Tuning a minibinder against Jden_0993

The target is the UPF0102 protein Jden_0993 from Jonesia.

Target sequence: MTTRTYTLGQTGETYAAQWLQKRGYAILERNWRAAYPMRGEIDIIARDGATLVIVEVKTRTTQHCGHPSEAVTPRKLTQLRRLAAAWLTHAGVRPRELRFDVISVLAPSNRYATPTNEWHIDHLKDVRP

Starting minibinder: MELETFREELPIEKAFKLIRKKLKEKPDLIEEYYNPNIDNLILFLYYKGRIEVFFFKATEKEYKKLLKEIQ

Modelled complex:
């Protein structure tokens, strides 16, 4: 018997990773944190061919304002760039290209009755400052 | 599948030549990440529609020379 309860964010991240895998991405890391003193974490690190993809997952419960402008703030993107470089050094992986993506996961209002694999995903590729 | 490497780590001599060539392409931004403990230099070159990544073996002295090229 298990009594573990996952947060909404954890559920969205897991679904995002599965969604990417079904589309041919290789998932390399989840929730990676660099060593102190660097702050922050990368939600998903994936590979799409020769491209390393840094993915920020945003899980939301409202249909309101699902615009691309709600993606990653410039400050967060700067943090993700630094974290990506730290991870490349840590893992010793040498991709040809890098890309920063946002996956927006919409948990519907009836989410307790809706299987997670039916939740809506918007995949925003190549987000830039 | 295992993703070990898609690029070679290049010696610093090739870094100067490569950077001069890439600067001609007018990247929007260049970021440098240097680790002196392992003499590892990573460059992110931001172009419209792509970010190219390069890896070099460089001492701190060599890295400082390269910084002057991309300044």
């Amino acid at each position: 018997m298990t009594t573990r309860t996952y947060t909404l964010g954890q559920t969205g991240e897991t679904y995002a990773a599965q969604w990417l895998q079904k589309r041919g991405y290789a998932i390399l890391e989840r929730n990676w944190r660099a060593a102190y003193p660097m702050r922050g974490e990368i939600d998903i690190i994936a590979r799409d061919g020769a491209t390393l993809v840094i993915v920020e997952v945003k899980t939301r419960t409202t249909q309101h304002c699902g615009h691309p402008s709600e993606a990653v703030t410039p400050r967060k993107l700067t943090q993700l760039r630094r974290l990506a470089a730290a991870w490349l050094t840590h893992a010793g992986v040498r991709p040809r290209e890098l890309r920063f993506d946002v996956i927006s996961v919409l948990a519907p209002s009836n989410r307790y009755a809706t299987p997670t694999n039916e939740w809506h995903i918007d995949h925003l590729k190549d987000v830039r400052p | 599948m295992e993703l070990e490497t898609f690029r070679e780590e290049l010696p610093i001599e090739k870094a100067f030549k490569l950077i001069r060539k890439k600067l001609k392409e007018k990247p929007d931004l260049i970021e440098e990440y240097y680790n002196p403990n392992i003499d590892n230099l990573i460059l992110f070159l931001y172009y419209k529609g792509r970010i190219e990544v390069f890896f070099f073996k460089a001492t701190e002295k060599e890295y400082k020379k390269l910084l002057k090229e991309i300044q």

All structures and binding effects here are computed, and none has been checked by experiment.

The first mutant, L3E+F44Y+R50Y, has much weaker predicted binding than the starting design. Binder Phe44 lies against target Ala85, Leu88 and Leu98. Tyrosine there hydrogen bonds to the backbone of target Arg81 and Ala85 but loses Leu88, so a hydroxyl may suit this greasy patch poorly. Binder Glu3 also lets go of target Arg47, and Tyr50's new contact with target Glu97 does not compensate. The starting design remains the incumbent, the best so far and the parent of the next mutant.

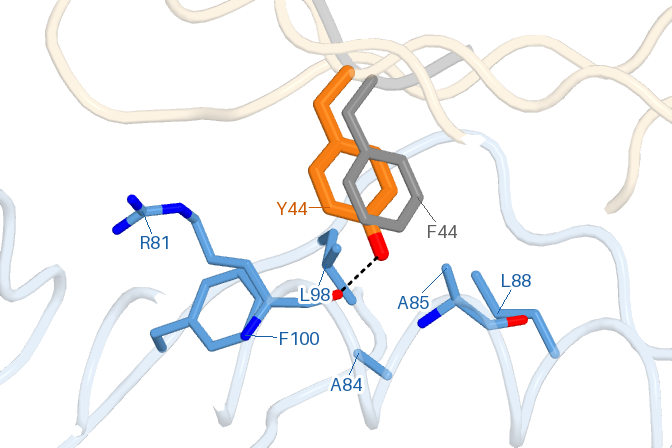
F44Y beside target Arg81, Ala85, Leu88 and Leu98, with the old side chain gray, the new one orange and target residues blue. Only one of the repeated predictions is pictured each time, with dashes for its possible hydrogen bonds; only those that persist from model to model count as bonds in the text.

F6Y+G49Q+I51R is predicted to be very damaging. Binder Ile51, on the third strand, covers target Leu98 and Phe100. Arginine gives up that hydrophobic contact for a salt bridge to target Asp126 and puts its charge near target Arg128, probably a poor trade. Binder Tyr6 loses most of the contacts Phe6 had, while Gln49 only grazes the target.

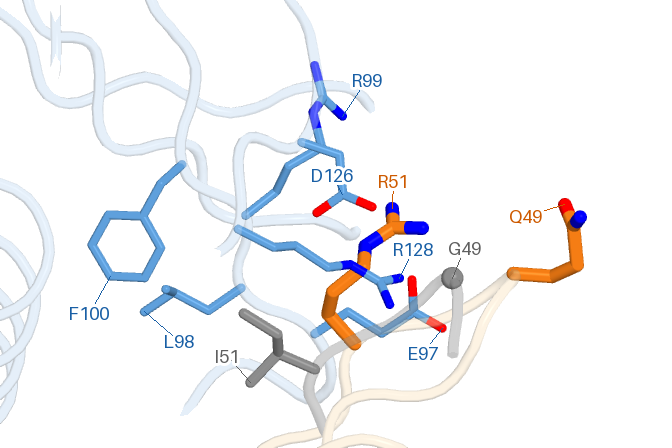
I51R and G49Q near target Leu98, Phe100, Asp126 and Arg128.

With L3I+F6L+V53D, predicted binding is far weaker. Binder Val53 pairs its backbone with target Arg96 and rests against Glu97 and Leu98. Aspartate abandons all this for a salt bridge to target Arg81, and the binder shifts. Its Ile3 and Leu6 still touch the target, but its Arg7 loses backbone bonds. New salt bridges apparently cannot replace the strand pairing.

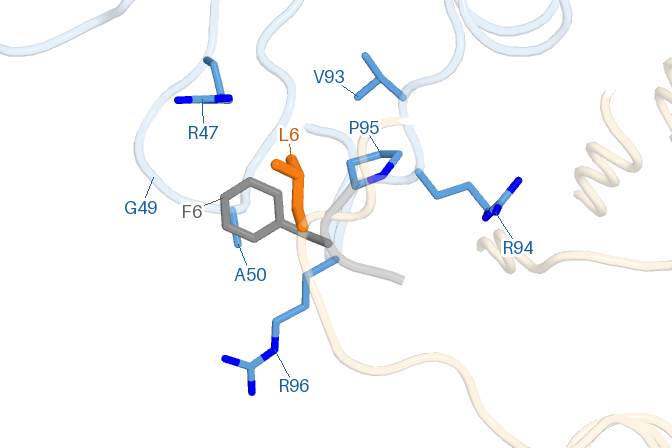
F6L among target Arg47, Ala50, Val93, Arg94 and Pro95.

R7N+V53K also weakens predicted binding sharply, and the complex cannot be modeled reliably. In the incumbent, binder Arg7 hydrogen bonds to the backbone of target Arg94 and Arg96. Asparagine may be too short to do the same job, and binder Lys53 would bring a charge next to target Leu98, though either explanation is an inference.

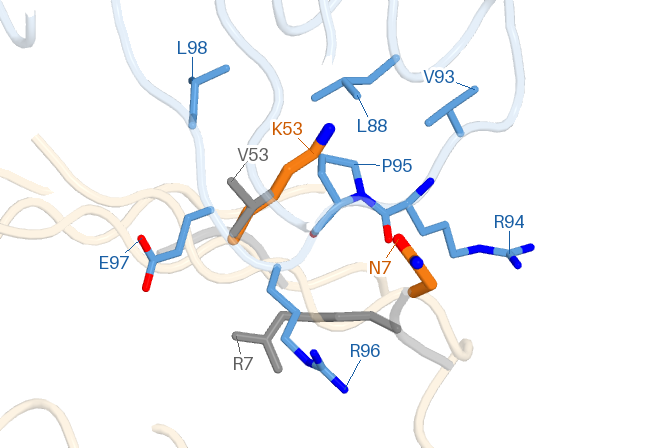
V53K and R7N laid onto the incumbent's pose, near target Arg94, Arg96, Glu97 and Leu98.

For L3F+E9Q+E31Q, the prediction is much weaker binding. Binder Phe3 spreads across target Leu28, Arg47, Leu52, Val93 and Pro95, but binder Phe6 loses its hold on the same area, suggesting that the rings compete. Binder Gln31 keeps only a hydrogen bond where glutamate formed a salt bridge with target Arg81, and Gln9 loses a faint contact with target Arg94.

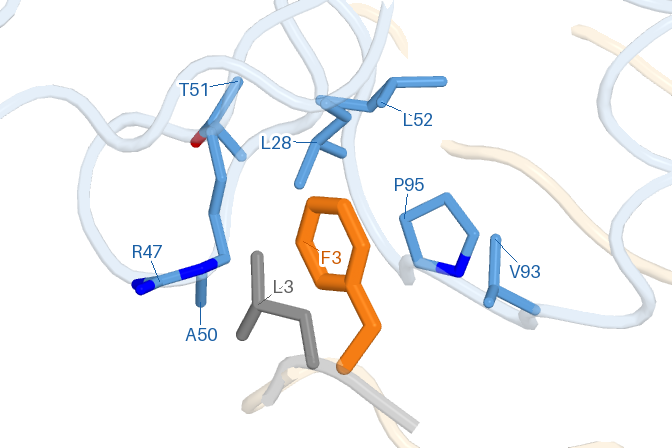
L3F with target Leu28, Arg47, Leu52, Val93 and Pro95.

Y46W+F55Y gives stronger predicted binding and becomes the incumbent. Binder Tyr46 engaged only target Arg81. Tryptophan drops that hydrogen bond but touches Arg81, Phe100, Arg128 and Pro129, and its broad ring plausibly suits this mix of nonpolar and flat charged groups. Binder Tyr55 gives up target Leu88 and bonds to the backbone of Pro95. Either mutation could account for the gain.

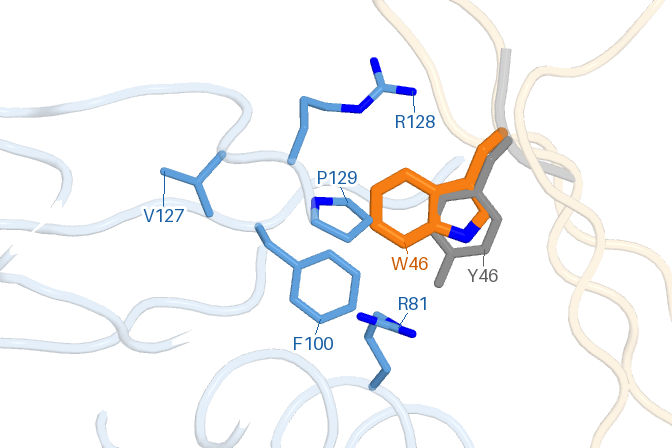
Y46W beside target Arg81, Phe100, Arg128 and Pro129.

F6E+E8P+A15G is predicted to be severely damaging, leaving no trustworthy placement for the binder. Its Phe6 had touched target Arg94 and Pro95, Glu8 hardly reached the target, and Ala15 had no lasting contact. The contacts do not identify a culprit. Proline could constrain the binder's loop, and glycine could loosen its first helix.

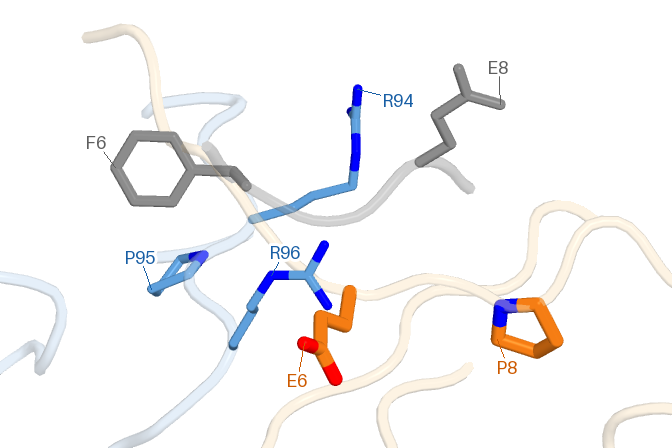
F6E and E8P laid onto the incumbent's pose, near target Arg94, Pro95 and Arg96.

Predicted binding is stronger for T5Y+F6L+Y55N, which takes over as incumbent. Binder Thr5 only brushed target Arg96. Tyrosine settles against target Arg47, Ala50 and Pro95 and pairs its backbone with Arg96, while the smaller binder Leu6 keeps to Arg94. Binder Asn55 hydrogen bonds to the backbone of target Leu88 and Val93, a natural role for a short amide where a helix ends in a loop. The individual contributions cannot be separated.

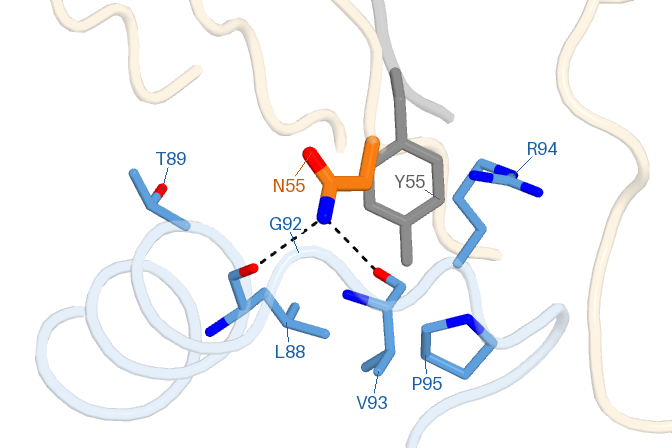
Y55N near target Leu88, Val93, Arg94 and Pro95.

K48R+R50K leads to far weaker predicted binding, although it preserves charge. Binder Lys48 skimmed target Arg128 and Arg50 leaned on target Glu97, and neither replacement holds a contact. The binder moves, loosening its Tyr5 and Arg7 as well. These small local losses do not readily explain so large an effect.

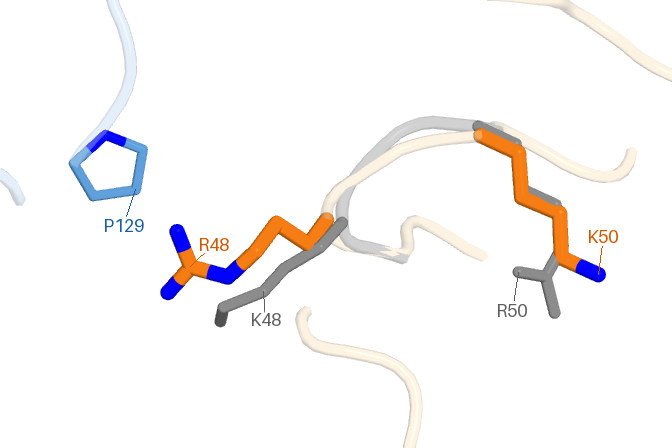
R50K and K48R near target Pro129, with the old binder laid onto the new pose.

L3F+I51T+N55Y is predicted to be highly damaging. Binder Thr51 keeps its backbone pairing with target Leu98 but no longer covers Leu98 or Phe100, presumably being too small and polar. Binder Tyr55 exchanges asparagine's bonds to target Leu88 and Val93 for one to Pro95. Binder Phe3 again finds the patch around target Leu28, without rescuing the mutant.

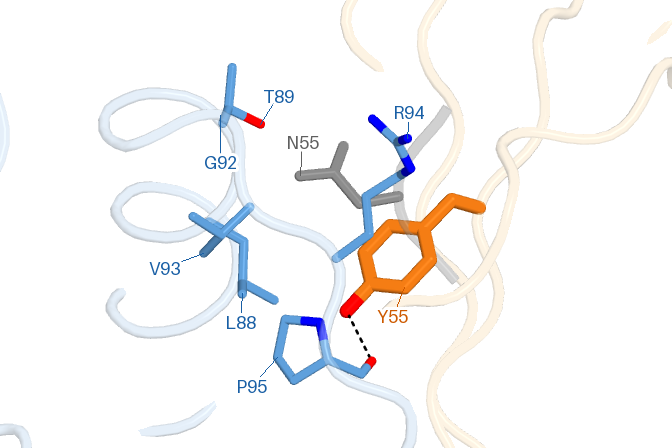
N55Y beside target Leu88, Val93, Arg94 and Pro95.

Y5T+R7G weakens predicted binding. Binder Thr5 loses the tyrosine's contacts with target Arg47, Ala50 and Pro95, along with its pairing to Arg96. Binder Gly7 retains only a passing contact with target Arg94. Removing both large side chains likely leaves this loop poorly anchored and more flexible.

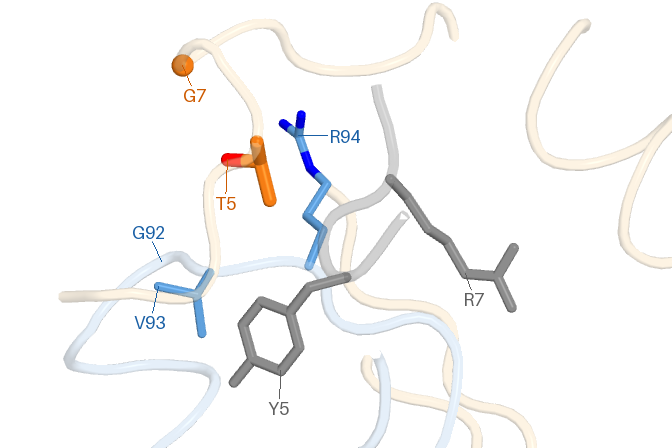
Y5T and R7G near target Gly92, Val93 and Arg94, with the old binder laid onto the new pose.

Predicted binding is also weaker with R7E+I51W. Glutamate might look a better neighbor for target Arg94 and Arg96, yet binder Glu7 scarcely reaches them and loses arginine's hydrogen bonds, which seem to matter more than the charge. Binder Trp51 extends to target Arg81 and Pro129 while binder Trp46 loses Arg81, hinting at crowding.

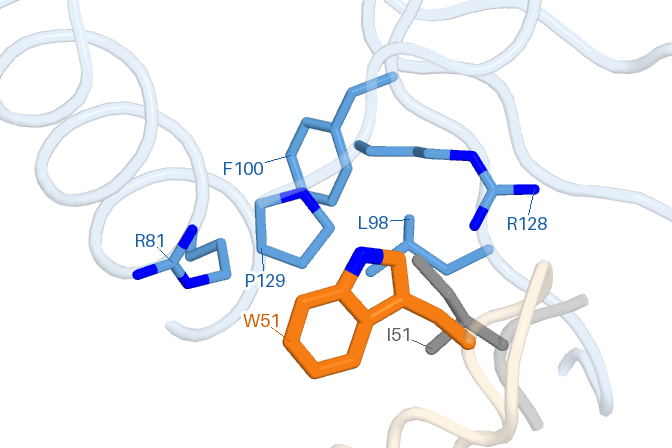
I51W among target Arg81, Leu98, Phe100 and Pro129.

E9R+R50A brings a steep fall in predicted binding, with no dependable model of the complex. Binder Glu9 forms a salt bridge with target Arg94 in the incumbent, so reversing its charge could turn attraction into repulsion. Binder Ala50 also lacks the long side chain that lay against target Glu97.

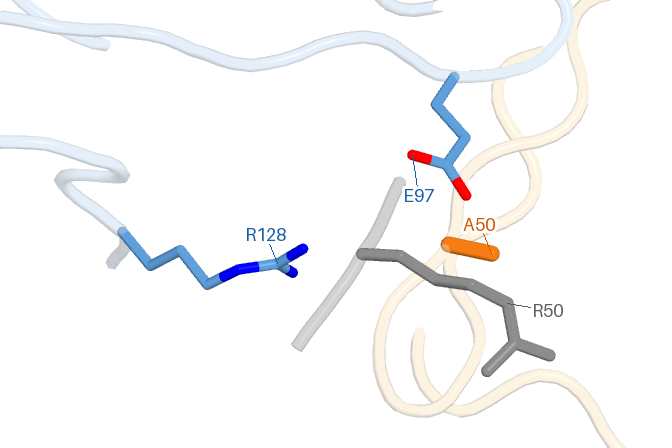
R50A near target Glu97 and Arg128.

N40H+V53D is predicted to be very damaging, and the binder's position is again uncertain. Histidine may disturb the hydrogen bond from binder Asn40 to target Thr89. Binder Asp53 would put a charge beside target Leu98 and the acidic Glu97. Every charged replacement for Val53 has accompanied a large loss, though always with other mutations.

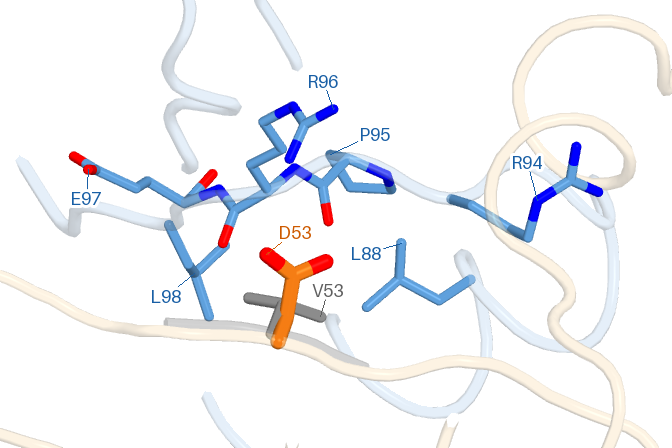
V53D laid onto the incumbent's pose, near target Arg96, Glu97 and Leu98.

With L6E+I38V, predicted binding is stronger, making this the incumbent. Binder Glu6 keeps leucine's contact with target Arg94 and adds a hydrogen bond to its backbone, and an acid should suit this arginine-rich loop. Binder Val38, like isoleucine, only skims target Thr89. That makes Glu6 the likelier contributor, and suggests that the trouble in F6E+E8P+A15G came from the other mutations or the different background.

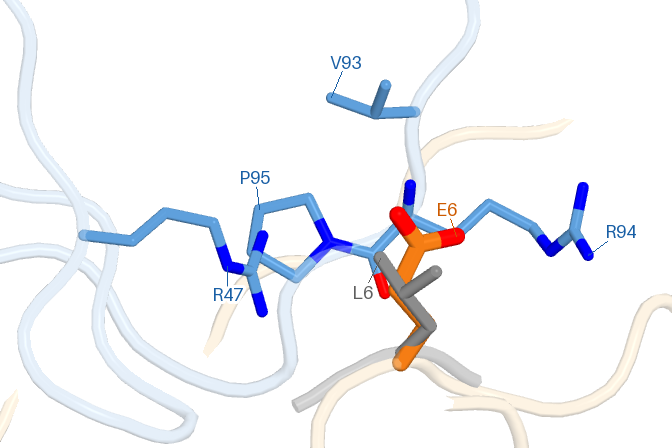
L6E near target Arg47, Val93, Arg94 and Pro95.

E9D+E31Y makes predicted binding much weaker and yields no convincing complex. Binder Tyr31 cannot form glutamate's salt bridge with target Arg81, which was also lost in the mutant carrying E31Q. Binder Asp9 keeps its charge but may be too short to reach target Arg94.

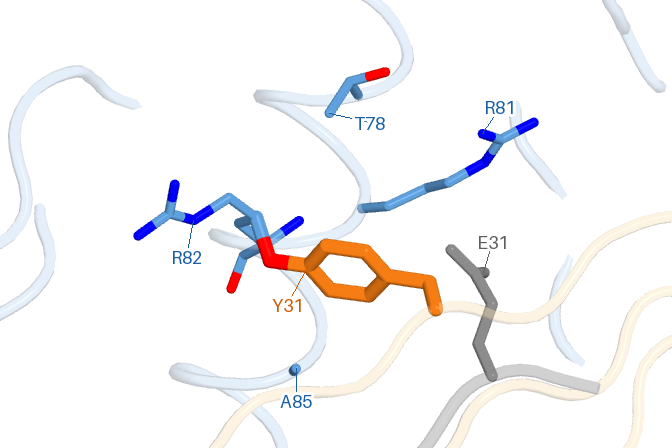
E31Y near target Thr78, Arg81, Arg82 and Ala85.

L3F+I51T+N55Y, now made on the incumbent carrying Glu6, again has weaker predicted binding, though by a smaller margin. Binder Thr51 holds target Leu98 this time but still loses Phe100, and Tyr55 again forfeits asparagine's bonds. Binder Phe3 occupies the patch around target Leu28 while binder Tyr5 loses target Gly49 and Ala50, another sign that the rings may compete.

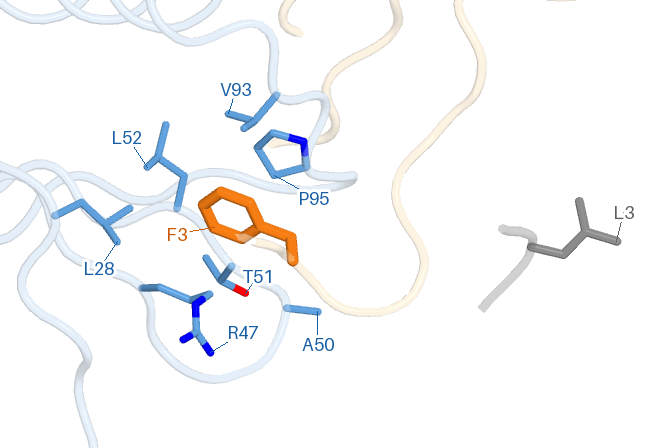
L3F among target Leu28, Arg47, Leu52, Val93 and Pro95, with the old binder laid onto the new pose.

The best design overall is therefore the incumbent established by L6E+I38V. It carries T5Y+F6E+I38V+Y46W+F55N relative to the start, has much stronger predicted binding, and its interface is modeled with confidence.

Final sequence: MELEYEREELPIEKAFKLIRKKLKEKPDLIEEYYNPNVDNLILFLWYKGRIEVFNFKATEKEYKKLLKEIQ

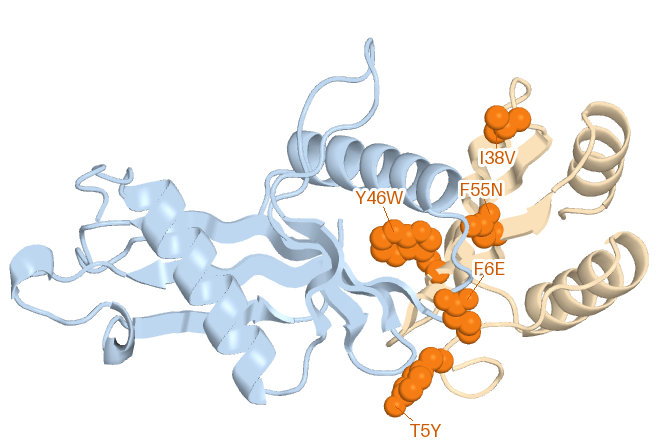
The final complex, with the target pale blue, the binder pale orange and the side chains that differ from the start as orange spheres.

The predictions favor a binder that pairs a strand with target Arg96 and Leu98 and covers the neighboring hydrophobic surface. Binder Ile51 and Val53 provide the pairing with branched nonpolar side chains. Binder Ile42 and Phe44 cover target Ala85 and Leu88, with Tyr33 alongside on the same helix, while a large aromatic at binder position 46 reaches from target Arg81 to Phe100 and Pro129.

Around that core, the models prefer binder Glu31 facing target Arg81, Asn40 at target Thr89, Arg50 against target Glu97, and Asn55 bonding to the backbone of target Leu88 and Val93. In the binder's N-terminal loop, they favor an aromatic at position 5, glutamates at 6 and 9 near target Arg94, and Arg7 for its backbone bonds.

They disfavor charge at binder positions 51 and 53, a polar or oversized residue at 51, a hydroxyl at 44, an extra ring at 3, and replacing Arg7, Glu9, Glu31 or Arg50. Since every mutant combines mutations, these are trends rather than isolated effects, but new contacts repeatedly fail to improve predicted binding when established ones are lost from the core.